Interviewer: The target is the thiamine S protein from Chitinophagaceae. Its site combines strand surfaces with nearby loops and the C-terminal tail.

The target sequence is: MPVQVIVFGQLTDILGHQPITMDDAPDTGTLIKELNQRYPALEKAPYIIAVDKTIVNGNVLLTGNNTVALLPPFAGG

The starting minibinder, 71 residues long, is: MSALQRRKLREALRFIRQVRNHMRRAFLRKARRIKNSKKGTKADVRRLMRRKRQAKADVKEFSRRMLAEVQ

How should we read the comparisons?

Designer: All structures and binding outcomes here are computed predictions, not experimental measurements. Each round makes replacements in the two-helix binder and compares the variant with the baseline, the best design so far.

Interviewer: We begin with E11D, R65S and M66W. Binder E11 grazes target K53, R65 hydrogen-bonds to the target's V7 backbone, and R65 and M66 lie against target F8. Is this variant predicted to strengthen or weaken binding?

Designer: To weaken it greatly, so the baseline stays. S65 has no steady contact, and W66 turns to target K53. Uncovering target F8 and losing the backbone bond probably explain the drop.

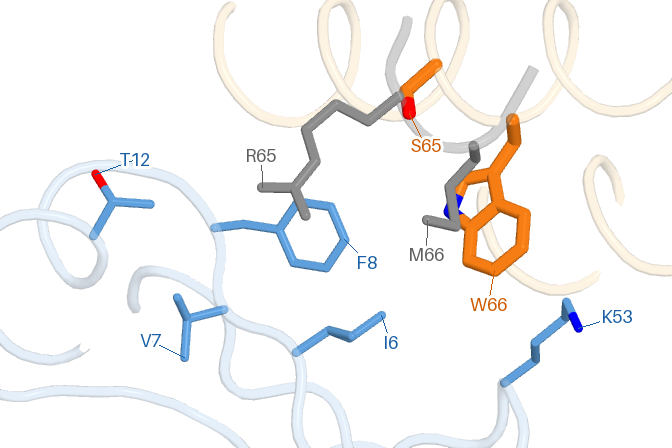
M66W and R65S near target I6, V7, F8 and K53, with old side chains gray, new ones orange and target residues blue. Dashes in these pictures mark polar contacts in a single prediction; the description keeps to bonds found in a majority of the models.

Interviewer: What is the impact of E11D alone, at that light contact with target K53?

Designer: Predicted binding is essentially unaffected, and the replacement is not kept. The shorter acid still brushes target K53. That points to R65S, M66W or both for the previous loss.

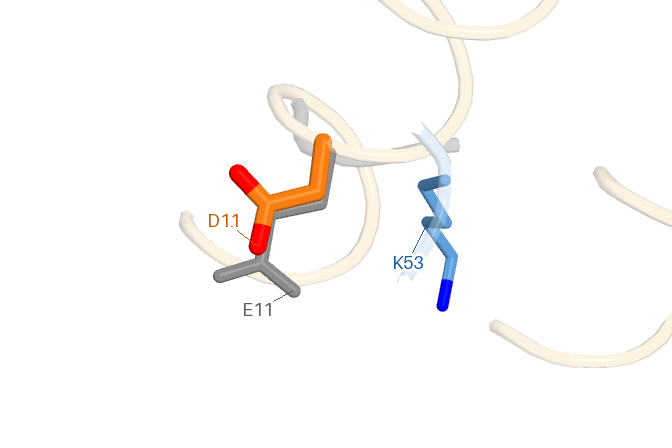
E11D beside target K53.

Interviewer: Binder K30 lightly touches target A75 and G76, and binder R51 skims that same glycine. Would K30Q with R51G be preferred over the baseline?

Designer: Yes, it is predicted to bind better, and both replacements carry forward. Q30 hydrogen-bonds to the target's A75 backbone, while G51 remains marginal. Binder H22 leaves target I55 for F74 and a bond to the P73 backbone. A neutral amide may suit the tail's exposed backbone, though neither replacement is isolated.

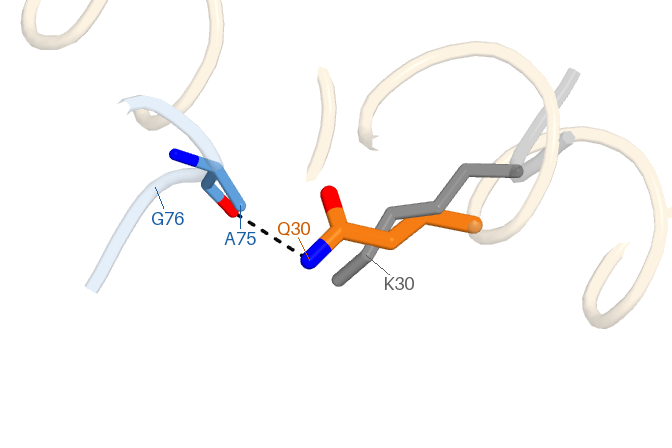
K30Q beside target A75 and G76.

Interviewer: Next come F15Y, Q18S and V19W. F15 rests on target A50, K53 and L71, Q18 bonds to the target backbone at K53 and I55, and V19 meets target F74. Do they improve, impair or maintain binding?

Designer: They are expected to impair it severely and are dropped. The variant cannot be placed reliably on the target, so its contacts are unknown. Larger rings may crowd the interface, while serine may be too short for glutamine's bonds.

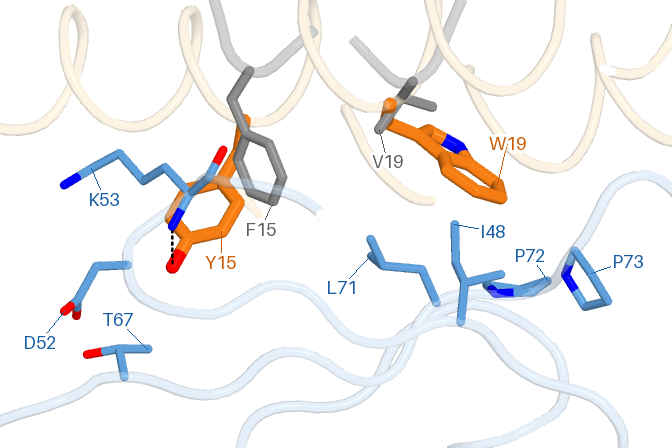
F15Y and V19W with target I48, K53, L71, P72 and P73.

Interviewer: Binder M23 touches target F74, and binder F62 covers target F8, L71 and F74. Are M23I and F62L predicted to strengthen or weaken binding?

Designer: To weaken it, so neither stays. I23 still meets target F74, but L62 keeps only target F8. Binder H22 loses its tail contacts, although E61 gains a bond to the target's G9 backbone. Reduced packing may be the cost, and either replacement could be responsible.

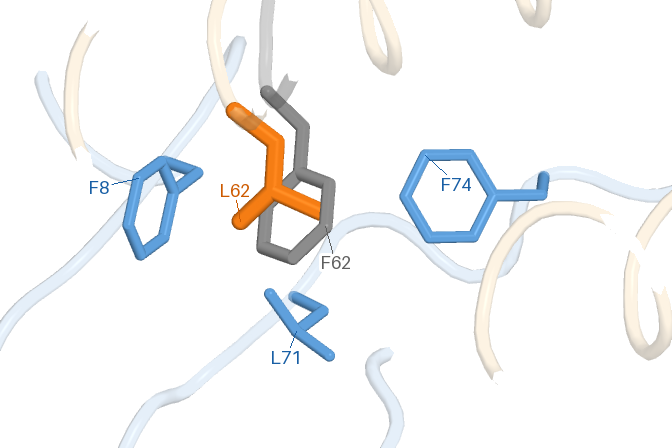
F62L with target F8, L71 and F74.

Interviewer: How does M23Y affect binding strength, replacing that methionine against target F74?

Designer: Predicted strength increases, making this the baseline. Y23 lies along target P72, P73 and F74 and hydrogen-bonds to the P72 backbone. Nearby contacts shift, with binder A26 reaching target F74 and binder H22 returning to target I55. Tyrosine plausibly fits because its ring can stack against prolines while its hydroxyl reaches a backbone carbonyl.

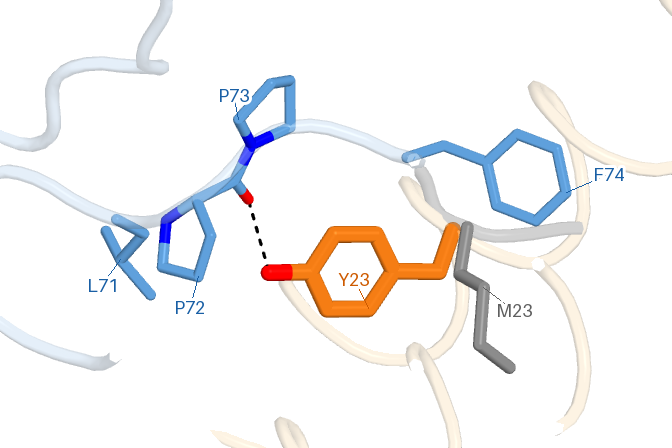
M23Y with target L71, P72, P73 and F74.

Interviewer: Binder L48 and A55 both sit against target F74. Would a variant with L48E and A55T be preferred?

Designer: No, the baseline is predicted to bind far better. E48 hardly reaches target F74, though T55 keeps contact. A charge and a branched polar group probably make poorer surroundings for that hydrophobic ring.

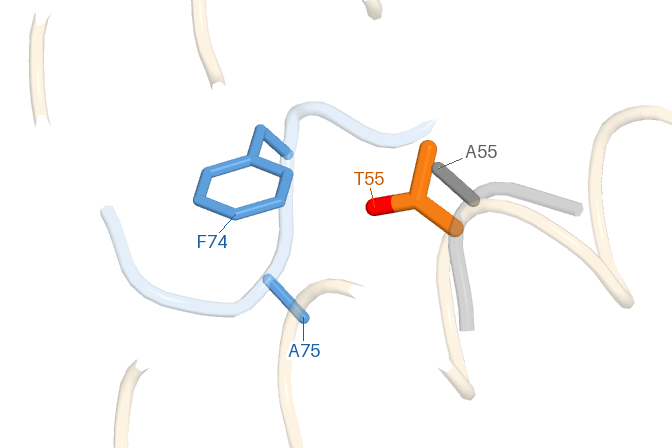
A55T beside target F74 and A75.

Interviewer: Estimate the effect of R14Q, A55W and D58M. In the baseline, R14 bonds to the target's K53 backbone, A55 meets target F74, and D58 rests against target P72.

Designer: They likely impair binding, by prediction, and are set aside. Q14 loses steady contact, W55 still meets target F74, and M58 only skims target F8, G9 and P72. The lost contacts or tryptophan's bulk could be responsible.

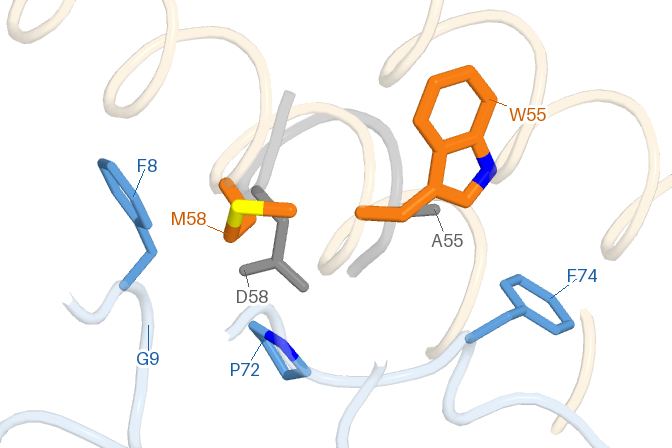
D58M and A55W with target F8, G9, P72 and F74.

Interviewer: Now take F27R, D58A and R65Y. F27 contacts target F74, D58 target P72, and R65 target F8 and the V7 backbone. Is the prediction stronger or weaker binding?

Designer: Much weaker, and the baseline holds. R27 remains by target F74, A58 loses contact, and Y65 lies against target I6 and F8 without the backbone bond. Losing that bond and putting charge beside target F74 are both plausible costs.

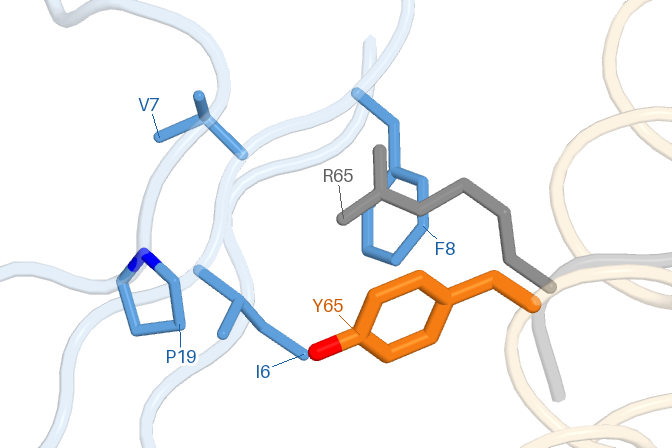
R65Y with target I6, V7, F8 and P19.

Interviewer: What is the impact of Q30H and D58V? Q30 currently rests against target G77, and D58 against target P72.

Designer: Computed binding strength falls sharply, so both are discarded. H30 touches target F74 and G77, and V58 retains target P72. Elsewhere, binder R14 and Q18 lose their bonds to the target's K53 backbone, and binder Y23 loses target P73. The binder seems to shift, and a new salt bridge from its E11 to target K53 apparently cannot compensate.

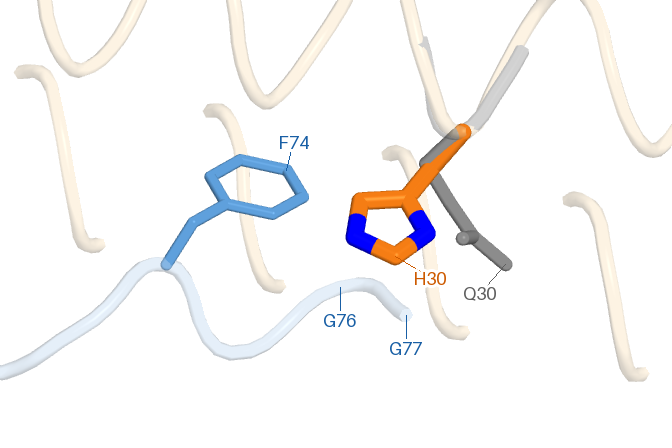
Q30H with target F74, G76 and G77, the old binder laid onto the new pose.

Interviewer: Would D58I with F62V be preferred? D58 touches target P72, and F62 touches target F8 and L71.

Designer: No, neither design is predicted to bind better, so the baseline remains. I58 keeps target P72 and V62 keeps only target F8. Binder E61 gains target F8 and a G9 backbone bond, while binder E69 forms a salt bridge with target K53. These gains may offset the missing ring, and an acid at binder position 58 appears dispensable here.

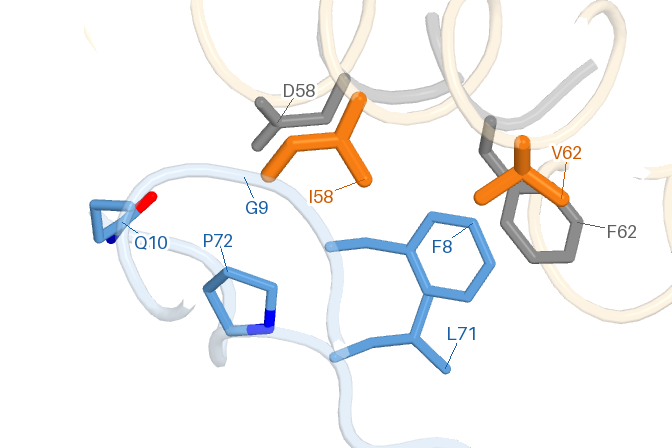
D58I and F62V with target F8, G9, Q10, L71 and P72.

Interviewer: Binder Y23 spans target P72 to F74 with its backbone bond, and binder Q30 meets target G77. Do Y23I and Q30S improve, impair or maintain binding?

Designer: They are expected to impair it greatly and are not kept. I23 touches only target F74, and S30 scarcely reaches target G77. This fits tyrosine's contacts with the prolines being valuable, though the serine may contribute to the loss.

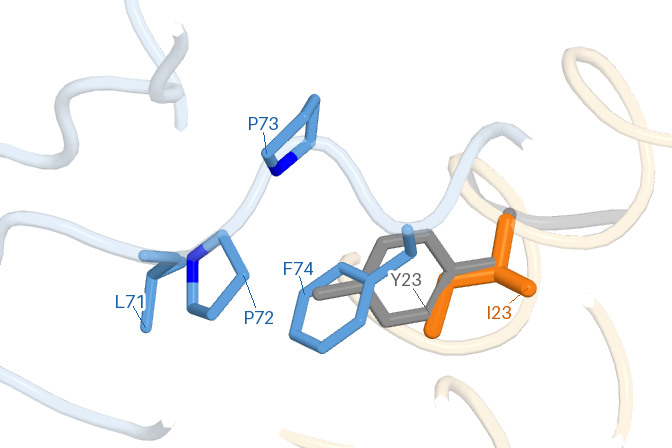
Y23I with target L71, P72, P73 and F74.

Interviewer: K38P alters a binder loop residue with no steady target contact. Is it predicted to strengthen or weaken binding?

Designer: Neither; predicted binding stays about the same, and K38 stays. Proline also makes no lasting contact, which probably explains the tolerance. Binder R14 loses its bond to target K53, suggesting that bond matters little.

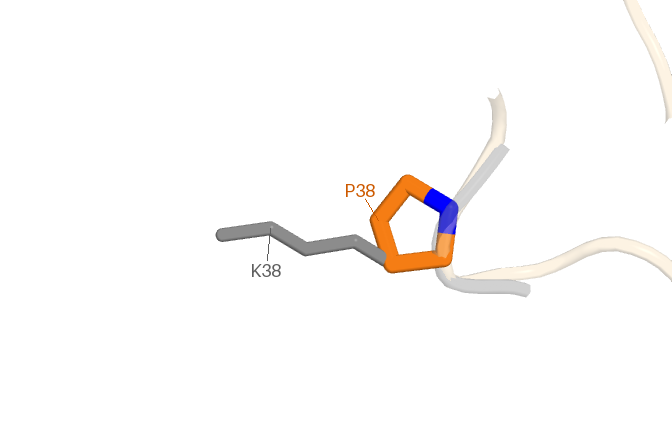
K38P in the binder loop, with no target residue close enough to draw.

Interviewer: Identify the impact of G40S, Q54K and F62V. G40 and Q54 have no stable target partner, while F62 lies against target F8 and L71.

Designer: Predicted binding strength increases, and all three enter the baseline. S40 makes no steady contact, K54 hydrogen-bonds to target Q10, and V62 keeps target F8. Binder E61 again gains target F8 and the G9 backbone. Lysine's reach toward the target's glutamine is a plausible benefit, but this round does not isolate it.

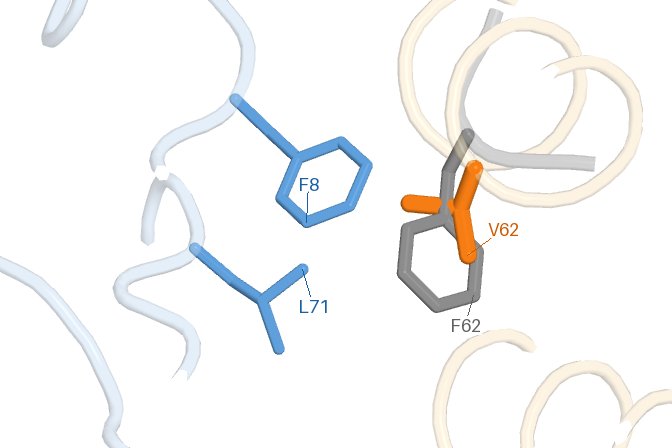
F62V with target F8 and L71.

Interviewer: Would Q18W, R47I and R65T be preferred? Q18 bonds to the target backbone at K53 and I55, R47 meets target G76, and R65 holds target V7 and F8.

Designer: No, the baseline binds far better in the prediction. W18 spreads over target A50, K53, I55 and L71, keeping only the K53 bond. I47 and T65 make just glancing contacts, and binder H22 loses target I48 and I55. Tryptophan may displace its neighbors while threonine gives up the bond to target V7.

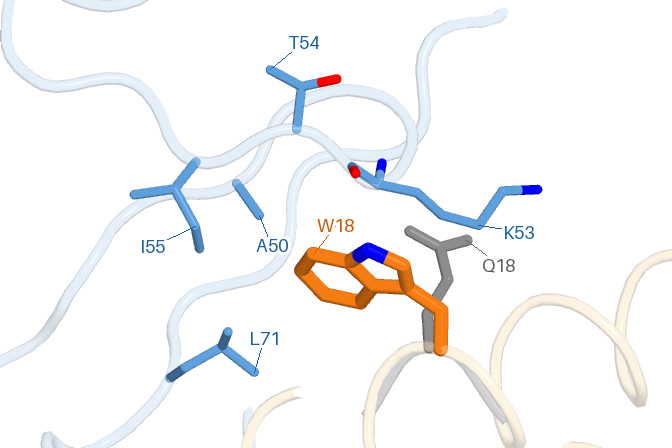
Q18W with target A50, K53, I55 and L71, the old binder laid onto the new pose.

Interviewer: Estimate the effect of K52L, K54Q and V62I. K52 brushes target F74, K54 bonds to target Q10, and V62 touches target F8.

Designer: They are expected to maintain binding, leaving the baseline unchanged. L52 stays peripheral and Q54 loses the bond, while I62 and binder F15 both gain target L71. The added packing may balance the lost bond, or that bond may be worth little.

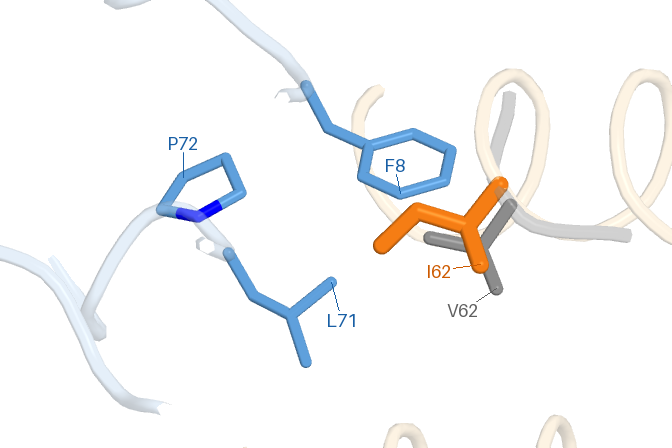
V62I with target F8, L71 and P72.

Interviewer: Binder F15 lies on target A50 and K53, and binder E61 engages target F8 and the G9 backbone. Are F15D and E61T predicted to strengthen or weaken binding?

Designer: To weaken it greatly, so both are dropped. D15 forms a salt bridge with target K53 but leaves A50, and T61 only grazes target F8. Bonds to target I55 and Q10 also disappear. An exposed charge pair probably cannot repay the lost packing and hydrogen bonds.

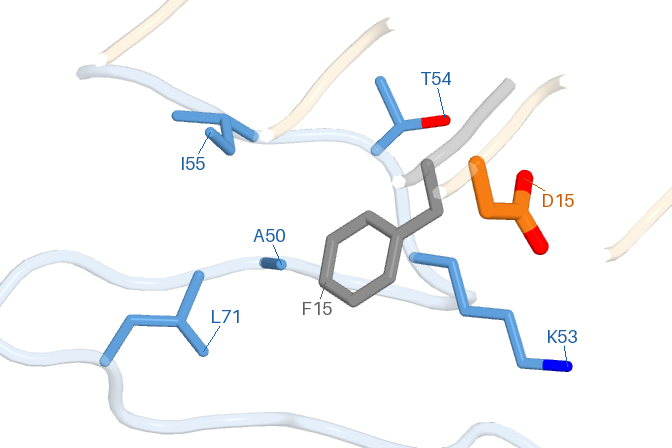
F15D with target A50, K53, I55 and L71.

Interviewer: What is the impact of N21D, H22N and Q30N? N21 has no steady partner, H22 meets target I48 and I55, and Q30 meets target G77.

Designer: Modelled binding strength is about the same, so the baseline stands. D21 remains free, N22 keeps target I55, and N30 keeps target G77. Binder F15 and V19 gain target L71. Smaller polar side chains seem adequate in this combination.

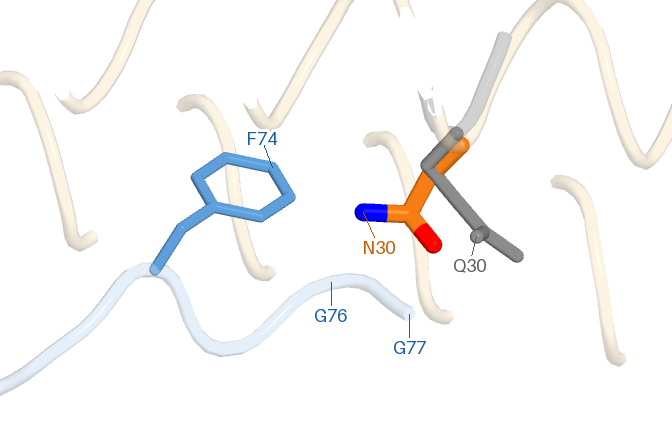
Q30N with target F74, G76 and G77.

Interviewer: Would Q18F, Y23N and V62L be preferred? Q18 bonds to target K53 and I55, Y23 covers target P72 to F74, and V62 touches target F8.

Designer: No, the baseline is predicted to bind far better. No dependable bound arrangement emerges, so contacts cannot explain the result. Removing both glutamine's backbone bonds and tyrosine's ring plausibly leaves the first helix poorly anchored.

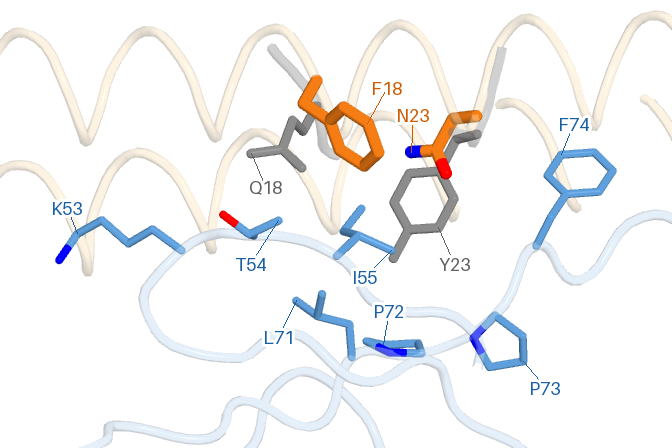
Y23N and Q18F with target K53, I55, P72, P73 and F74, the variant laid onto the earlier design's pose.

Interviewer: Which design ranks best overall?

Designer: The one carrying M23Y, K30Q, G40S, R51G, Q54K and F62V. It is predicted to bind far better than the start, with a confidently modelled interface.

Its sequence is: MSALQRRKLREALRFIRQVRNHYRRAFLRQARRIKNSKKSTKADVRRLMRGKRKAKADVKEVSRRMLAEVQ

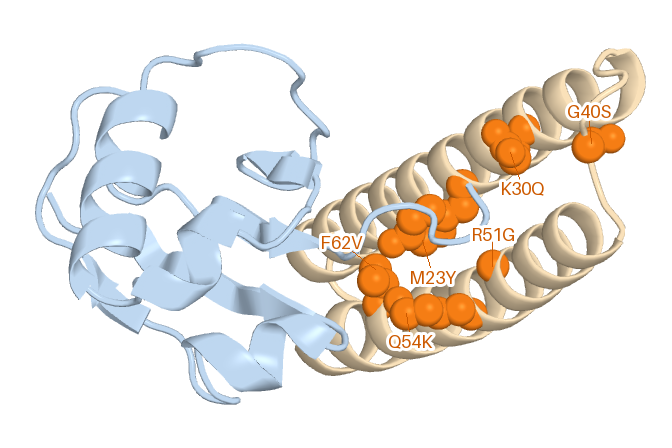
The whole final complex, target pale blue and binder pale orange, with side chains that differ from the start as orange spheres.

Interviewer: What does this target want from a binder?

Designer: The predictions favor a close fit around its tail. The clearest case is tyrosine at binder position 23, covering target P72 to F74 and bonding to the backbone. Nonpolar binder residues A26, F27, L48 and A55 surround target F74. An amide at binder position 30 suits the tail's end, whereas histidine and serine appear only in much poorer combinations.

Across the strands and adjoining loops, they favor binder F15 against target A50 and K53, plus polar side chains that reach the backbone: Q18 to target K53 and I55, E61 to target G9, and R65 to target V7. Binder V62 and M66 cover target F8, and binder K54 may help through target Q10. Position 62 of the binder need not be aromatic, and its positions 11, 21, 22 and 38 tolerate the replacements tried.

The predictions disfavor charge or much added bulk around target F74, an acid in place of binder F15, and replacing binder Q18 or R65 with either short side chains or aromatic rings. Those warnings come from combined replacements, so each individual cost remains an inference.